# Reading a minibinder's interface with a YbaK domain protein

The starting design is a 77-residue minibinder that lays its third helix against a largely helical patch of its target, with its first helix, fourth helix and a loop adding contacts. The target is a YbaK/prolyl-tRNA synthetase associated domain-containing protein from Actinoplanes. All structures and effects on binding here come from computed predictions, not laboratory measurements.

Target sequence: MESHVHARLFEMLDQSRVEYRLIHHSPGSTTEEASHFRGHPPADAAKSIVLRVRASKKESRFLLAVVPGDRRVDFRRIRTLFSAVDVSFAPLPVAEQLAGSPSGTFMPFTFHPDLDLVVDAGLMDRSEIFFNVGLADRSIAMKPAAYLSLSTPEIAEIAAG

Starting design: MTYEERVDRYMRKIGISKEERELFFSFAKEEGLKPLFLDFNEFMLEKFKESGDPSDYSKAGRAKYLREFLKEKEAER

Predicted complex (target, then binder):
């Protein structure tokens, strides 16, 4: 069973000149376990979280928030950044539909038109960032500049702490 | 949306003028859009490291560095 977004990402990578490393590893149930299996500190993981951001009673949108693997998203900062009245985790079925893959395998890229992307500034200081690519046992290591050139995200301080 | 349209939209969102975007794309014609935008992002991240100021990640900060990048490209022509 092949994920639509997995195929879309590798098509994009094949058509680019960016360098990346494909990593085959044992599935991890947590970011810390996945980081262990991939051989890097959790701080170098790009952890993807789908949020519901409500601008008003009638307006809501969904956001893919990407933070270092050892951090949490700061909902207050998301509220300020988007002038929102409420921020919450998207329900799991909605998150998986928007991200295009199962929870735990989300990649820090968006291919769904209703899913916006914001990346925590703290990831930009890393030599490489690591993330799953729609499968629990497949990940990529990539330099932040390559990631930015492909994903074109908003960049902000959105991690707690 | 094409990659070119995404890059154009990105530049609009951070406040790059039409004239500045046209200049960027003129270089993209010579060097290729994907390698050029990668080069810009590498330039920008190097500037962030030199500055050490996280406020440089703002739209205004990124736009400032794109303008600096373009100035350097012009000097090379």

Each candidate is made from the running best, initially the starting design, and compared with it. Mutations are always in the binder.

## Helix 3 and its flanking contacts

Phe37 rests on target Ser149 and Thr152, Asn41 on target Ala145 and Leu148, and Glu42 on that same alanine. If we introduce Phe37 to Leu, Asn41 to Leu and Glu42 to Asp, should we expect improvement?

Result: No, expect a large decline. No reliable binding position emerges, so contacts cannot explain the loss.

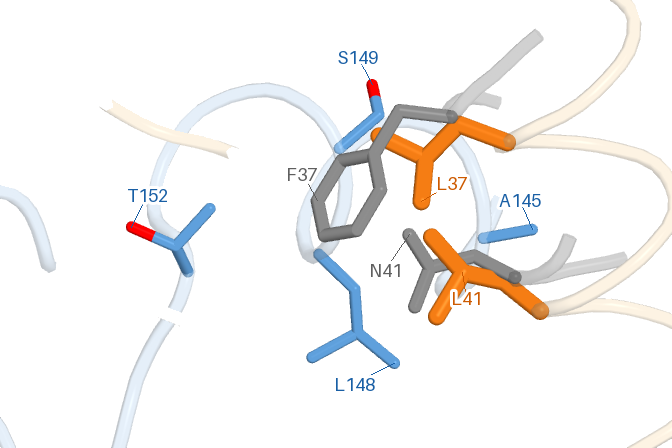
Asn41 to Leu and Phe37 to Leu (old side chains gray, new orange) beside target Ala145, Leu148, Ser149 and Thr152 (blue). Here and below, any dashes link polar atoms that lie close in one sampled model; a bond that most other predictions lack is treated as absent in the text.

Tyr3 hydrogen-bonds to the target's Ser149 backbone, Leu38 covers target Ala145, Ala146 and Ser149, and Glu42 meets target Ala145. What do Tyr3 to Ile, Leu38 to Tyr and Glu42 to Asp do to affinity?

Result: They greatly reduce predicted affinity, leaving the binder's placement uncertain. Isoleucine lacks tyrosine's hydrogen-bonding hydroxyl, which may contribute.

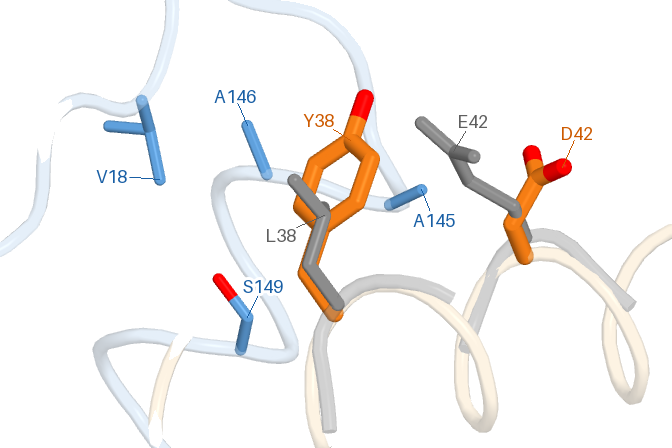
Leu38 to Tyr and Glu42 to Asp near target Ala145, Ala146 and Ser149.

Tyr3 bonds to target Ser149, Leu45 nestles among target Met124, Pro144, Ala145 and Leu148, and Arg62 forms a salt bridge with target Glu154. With Tyr3 to Thr, Leu45 to Val and Arg62 to Ile, would binding remain the same?

Result: No, predicted binding falls sharply, with no convincing docked arrangement. Shorter side chains and a lost charge are plausible causes.

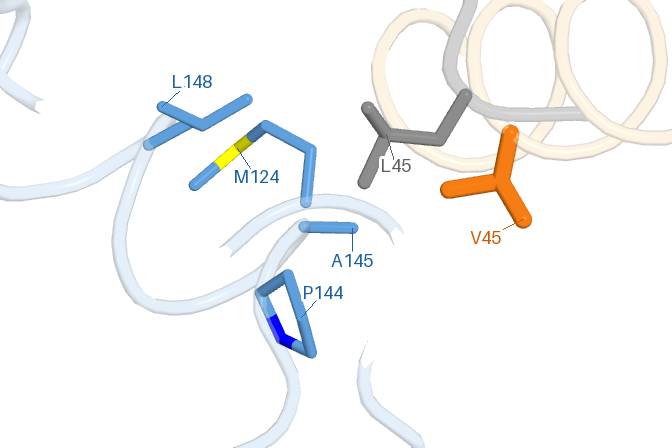
Leu45 to Val, overlaid on the earlier pose, with target Met124, Pro144, Ala145 and Leu148.

Tyr3 and Phe37 contact target Ser149, while Tyr10 and Phe37 lean on target Thr152. What affinity change is expected for Tyr3 to Trp, Tyr10 to Lys and Phe37 to Leu?

Result: A large predicted decrease. The complex is too uncertain to show which aromatic replacement matters.

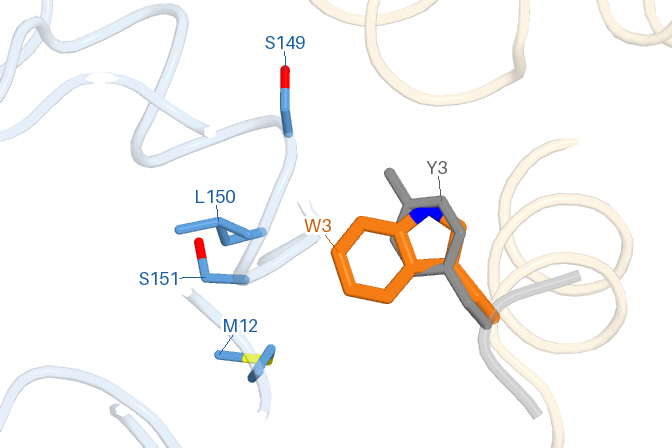
Tyr3 to Trp near target Met12, Ser149, Leu150 and Ser151.

Tyr3 bonds to target Ser149, Asn41 touches target Ala145 and Leu148, and Arg62 pairs with target Glu154. After Tyr3 to His, Asn41 to Met and Arg62 to Gln, does the binder bind more or less avidly?

Result: Much less avidly, the prediction suggests. Met41 adds contact with target Ser149, but His3 only grazes that serine and Gln62 forms no salt bridge. Binder Arg6 also loses its hydrogen bond to the target's Leu150 backbone. The polar losses probably outweigh the extra packing.

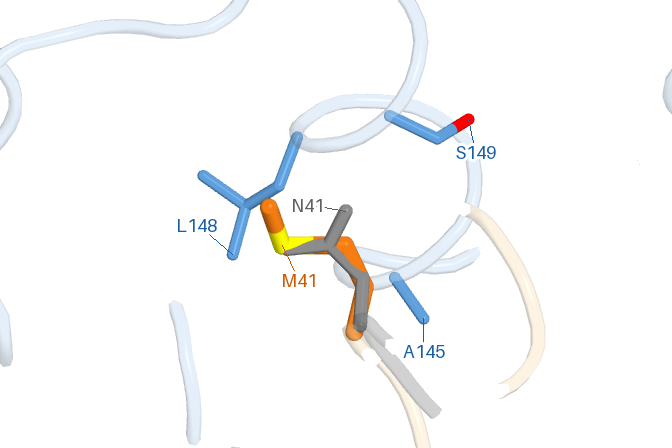
Asn41 to Met beside target Ala145, Leu148 and Ser149.

Arg6 bonds to target Leu150, Tyr10 touches target Thr152, and loop residue Tyr57 covers target Ala121, Met124 and Ile155. Would you expect Arg6 to Gln, Tyr10 to Arg and Tyr57 to Phe to help engagement?

Result: No, they are predicted to hinder it severely. The binder shifts, with Arg10 bonding to the target backbone at Ser149 and Leu150, and Phe57 retaining target Met124 and Ile155. Losing the Arg6 bond and the binder's Arg62 salt bridge may cost more than Arg10 supplies.

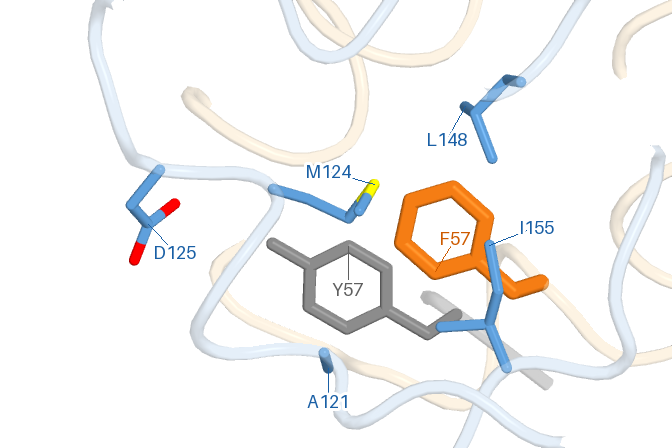
Tyr57 to Phe near target Ala121, Met124 and Ile155.

Phe37 and Leu38 meet the target between Ala145 and Thr152, and Tyr57 covers target Ala121, Met124 and Ile155. If we introduce Phe37 to Asn, Leu38 to Tyr and Tyr57 to His, should we expect improvement?

Result: No, expect a steep decline. Asn37 bonds to the target's Ser149 backbone, but Tyr38 keeps only target Ala145 and Ala146, and His57 only target Ala121. Binder Arg6 loses its backbone bond. Reduced nonpolar coverage is a likely factor.

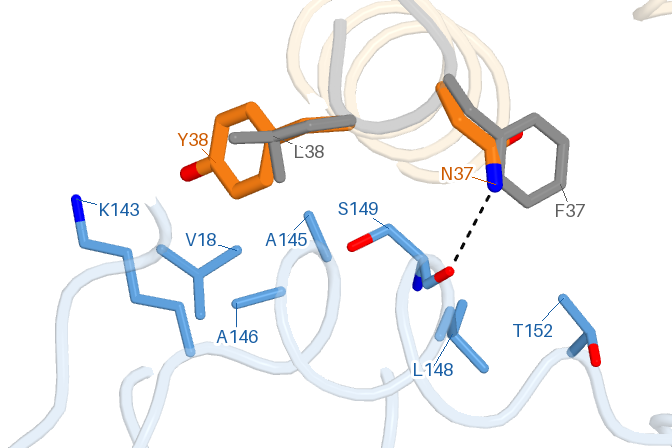
Leu38 to Tyr and Phe37 to Asn near target Ala145, Ala146, Ser149 and Thr152.

## Along helix 3 and into the loop

Lys34 bonds to the target's Gln15 backbone and touches its Ser16, Glu42 meets target Ala145, and loop residue Ile16 has no lasting contact. What do Ile16 to Leu, Lys34 to Tyr and Glu42 to Val do to affinity?

Result: They raise predicted affinity, and this candidate becomes the running best. Tyr34 spreads over target Ser16, Val18, Ser149 and Leu150, and binder Asn41 gains a hydrogen bond to target Ser149. Val42 skims target Ala145, while Leu16 stays unengaged. Broader packing or removing a charge beside nonpolar surface could explain the gain.

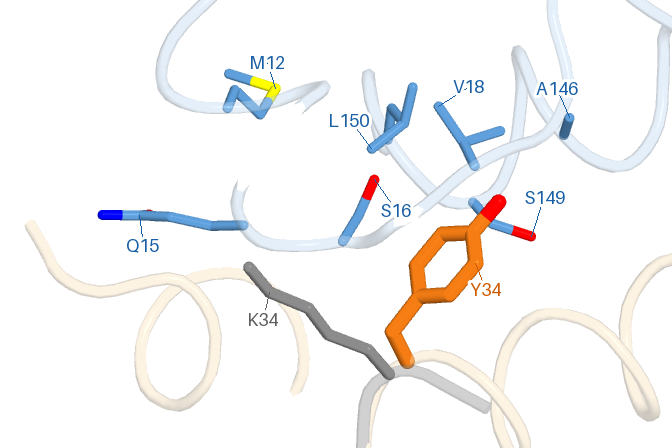
Lys34 to Tyr among target Gln15, Ser16, Val18, Ser149 and Leu150.

Tyr34 covers that patch, Met44 grazes target Leu148 and Ile155, and Tyr57 now touches target Ala121, Ile155 and Glu157. If Tyr34 to His, Met44 to Leu and Tyr57 to Phe were the only differences, would binding remain the same?

Result: No, predicted binding increases, and these mutations join the running best. His34 keeps only target Ser16, and Leu44 has no persistent contact. Phe57 covers target Ala121, Met124 and Ile155, and binder Phe48 also reaches that methionine. Better nonpolar packing may be responsible, although Phe57 also appears in an earlier losing combination.

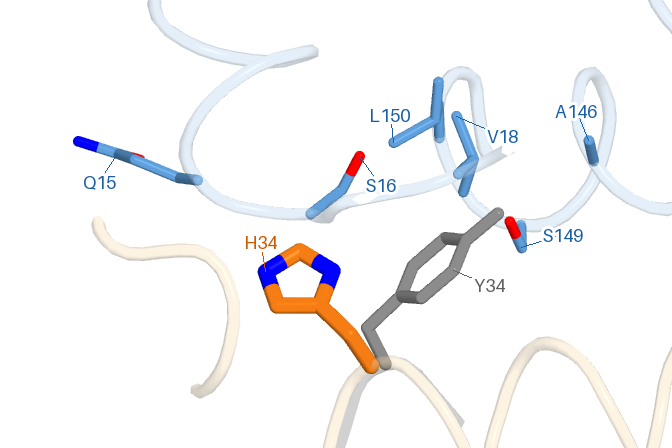
Tyr34 to His near target Ser16, Val18, Ser149 and Leu150.

## Helix 4 and the helix 3 face

Phe37 rests on target Ser149 and Thr152, Phe57 covers the target's Met124 patch, and Arg62 pairs with target Glu154. What affinity change is expected for Phe37 to Tyr, Phe57 to Asp and Arg62 to Ser?

Result: A large computed decrease. Tyr37 preserves the ring's contacts, but Asp57 and Ser62 disengage. Aspartate probably suits the nonpolar patch poorly, and new salt bridges from binder Arg9 and Lys13 to target Asp116 do not compensate.

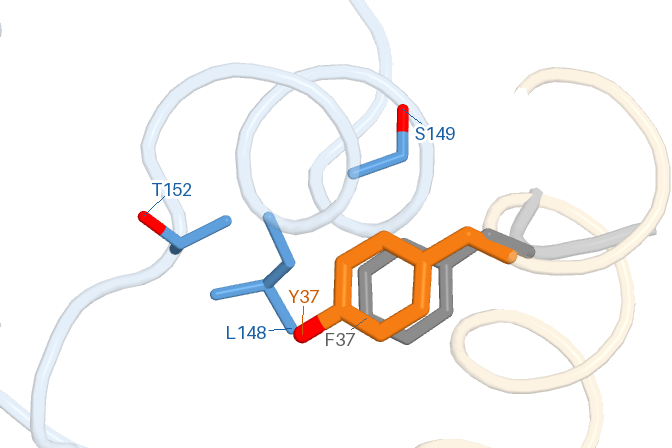
Phe37 to Tyr beside target Leu148, Ser149 and Thr152.

Phe37 touches target Ser149 and Thr152, Phe48 meets target Met124, and Lys59 brushes target Glu154. After Phe37 to Tyr, Phe48 to Trp and Lys59 to His, is binding more or less avid?

Result: Less avid, as modelled. Tyr37 keeps its partners, Trp48 adds target Asp125, and His59 hydrogen-bonds to target Glu154. However, binder Tyr10 leaves target Thr152, and binder Arg6 loses a hydrogen bond to that threonine, perhaps outweighing the gains.

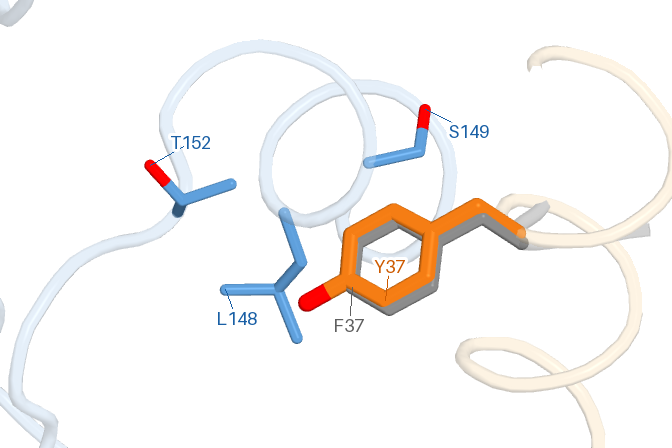
Phe37 to Tyr with target Leu148, Ser149 and Thr152.

Asn41 sits against target Ala145 and Leu148, Val42 skims that alanine, and Lys59 brushes target Glu154. Would you expect Asn41 to Phe, Val42 to Thr and Lys59 to Arg to help engagement?

Result: No, predicted engagement is about the same, so the running best stands. Phe41 adds target Ser149, Thr42 remains marginal, and Arg59 forms a salt bridge with target Glu154. Lost packing at binder Phe37, Leu45 and Phe48 may cancel these additions.

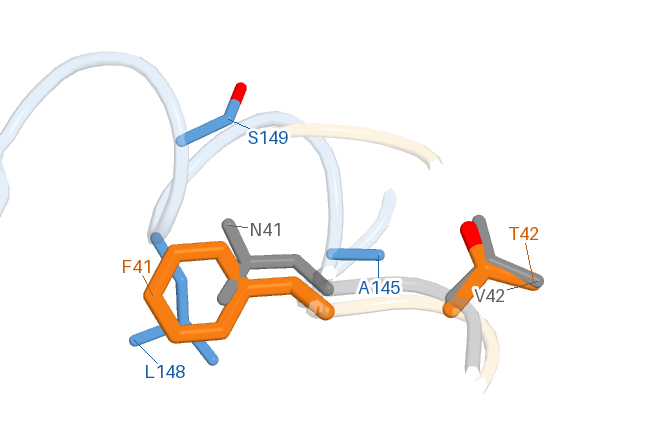
Asn41 to Phe and Val42 to Thr beside target Ala145, Leu148 and Ser149.

## The nonpolar patch and its polar border

Arg6 bonds to target Leu150 and Thr152, Phe37 touches target Ser149 and Thr152, and Leu45 sits among target Met124, Pro144, Ala145 and Leu148. If we introduce Arg6 to Lys, Phe37 to Leu and Leu45 to Phe, should we expect improvement?

Result: No, expect a large decline. Phe45 keeps leucine's partners, but Lys6 loses the hydrogen bonds and Leu37 misses target Thr152. Positive charge alone may not replace arginine's reach and branched hydrogen-bonding tip.

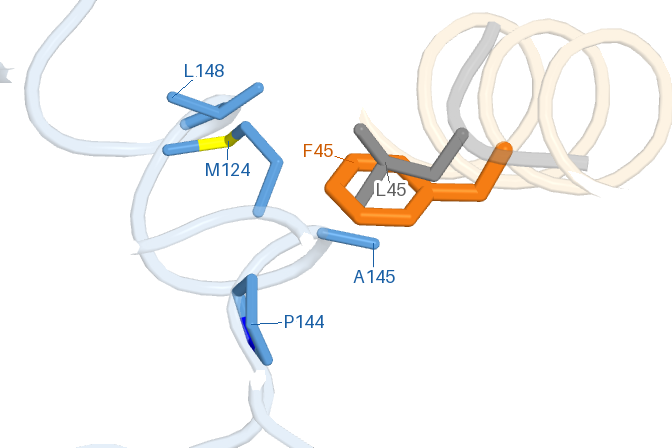
Leu45 to Phe among target Met124, Pro144, Ala145 and Leu148.

His34 touches target Ser16, Phe57 covers the target's Met124 patch, and Arg62 pairs with target Glu154. What do His34 to Lys, Phe57 to Tyr and Arg62 to Glu do to affinity?

Result: They sharply reduce predicted affinity. The binder moves, Lys34 makes only glancing contact, and Tyr57 retains just target Ala121. The salt bridge disappears, and Glu62 may be repelled by target Glu154.

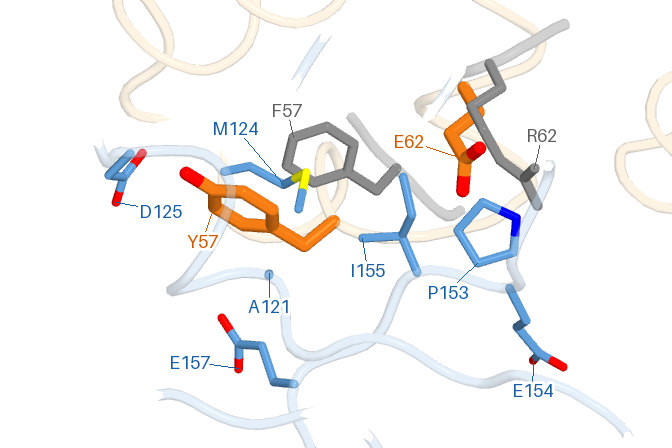
Phe57 to Tyr and Arg62 to Glu near target Ala121, Met124, Glu154 and Ile155.

Tyr3 bonds to target Ser149, Leu45 lies between target Met124 and Leu148, and Lys59 brushes target Glu154. With Tyr3 to Phe, Leu45 to Arg and Lys59 to Gln, would binding remain the same?

Result: No, predicted binding decreases. Phe3 lacks the bonding hydroxyl, and Gln59 stays peripheral. Arg45 bonds to the target backbone at Met124 and Arg126 but leaves target Ala145 and Leu148, probably a poor trade.

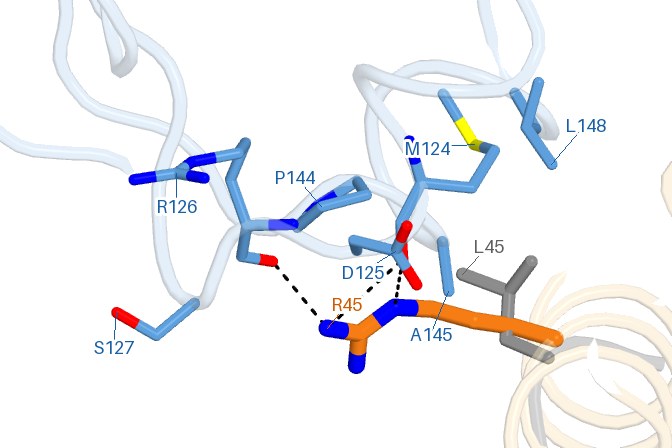
Leu45 to Arg near target Met124, Arg126, Pro144 and Leu148.

Leu38 covers target Ala145, Ala146 and Ser149, Leu45 lies between target Met124 and Leu148, and loop residue Pro54 touches target Glu157. What affinity change is expected for Leu38 to Tyr, Leu45 to Arg and Pro54 to Val?

Result: A large predicted decrease. Tyr38 keeps its partners, and Val54 gains target Ala121 as binder Phe57 loses it. Arg45 again trades packing for backbone bonds, and removing proline may loosen the loop.

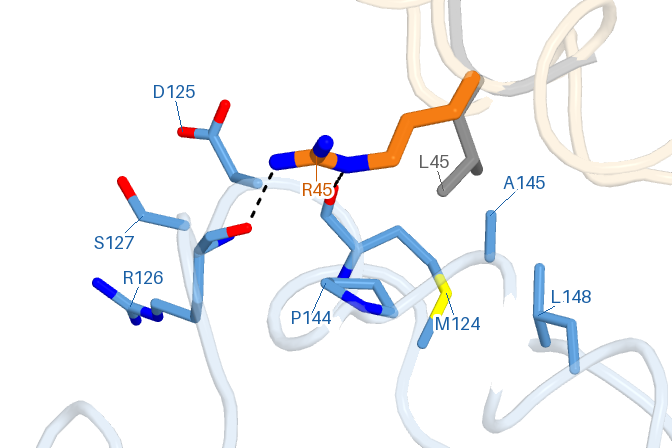
Leu45 to Arg with target Met124, Arg126, Pro144 and Ala145.

Tyr3 bonds to target Ser149, Phe37 rests on target Ser149 and Thr152, and Arg62 pairs with target Glu154. After Tyr3 to Ile, Phe37 to Trp and Arg62 to Pro, is binding more or less avid?

Result: Less avid, by prediction. Trp37 preserves the packing, and binder His34 gains a bond to target Ser149. Ile3 and Pro62 forfeit their predecessors' polar links, a likely cost, and proline may also disturb helix 4.

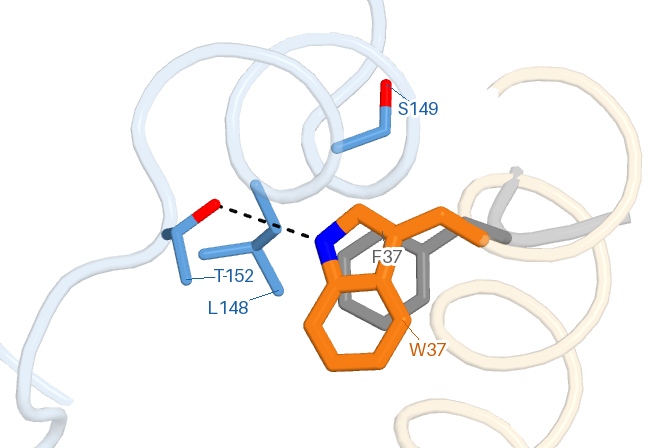
Phe37 to Trp beside target Leu148, Ser149 and Thr152.

Lys13 in helix 1 grazes target Glu154, Asn41 meets target Ala145 and Leu148, and Val42 skims that alanine. Would you expect Lys13 to Ser, Asn41 to Asp and Val42 to Leu to help engagement?

Result: No, they are predicted to hinder it greatly. Ser13 disengages and binder Leu38 loses target Ala146, yet Asp41 bonds to the target's Ser149 backbone and Leu42 settles against its Ala145. These contacts do not explain so large a loss, though burying aspartate's charge might.

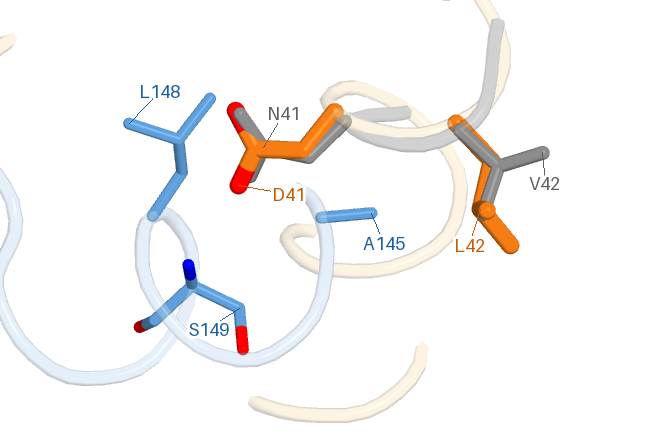
Asn41 to Asp and Val42 to Leu beside target Ala145, Leu148 and Ser149.

## The whole interface

The overall best carries Ile16 to Leu, Lys34 to His, Glu42 to Val, Met44 to Leu and Tyr57 to Phe. It is predicted to bind far better than the start, with a confidently modelled interface.

Final design: MTYEERVDRYMRKIGLSKEERELFFSFAKEEGLHPLFLDFNVFLLEKFKESGDPSDFSKAGRAKYLREFLKEKEAER

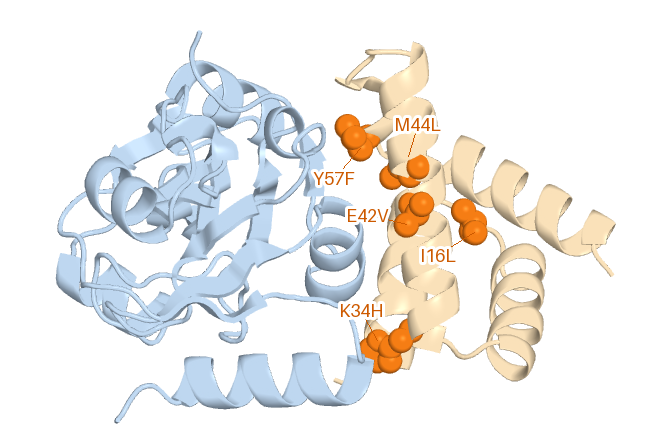
The final complex, with the target pale blue, the binder pale orange and side chains that differ from the start as orange spheres.

Because the mutations come in groups, preferences at single positions are inferences. The predictions favor a largely nonpolar binder face: Phe37 over target Ser149 and Thr152, Leu38 over target Ala145 and Ala146, Leu45 between target Met124 and Leu148, and Phe48 and Phe57 around that methionine. Binder position 41 appears to suit a neutral residue, with asparagine retained and phenylalanine tolerated in one combination. Both improved designs have a ring at binder position 34 and valine at 42.

Around this face, the predictions favor specific polar links: binder Tyr3 to the target's Ser149 backbone, binder Arg6 to target Leu150 and Thr152, and binder Arg62 to target Glu154. They disfavor combinations that break these links, remove the ring at binder position 37, or put charge at binder positions 41, 45 or 57, even when new hydrogen bonds or salt bridges appear.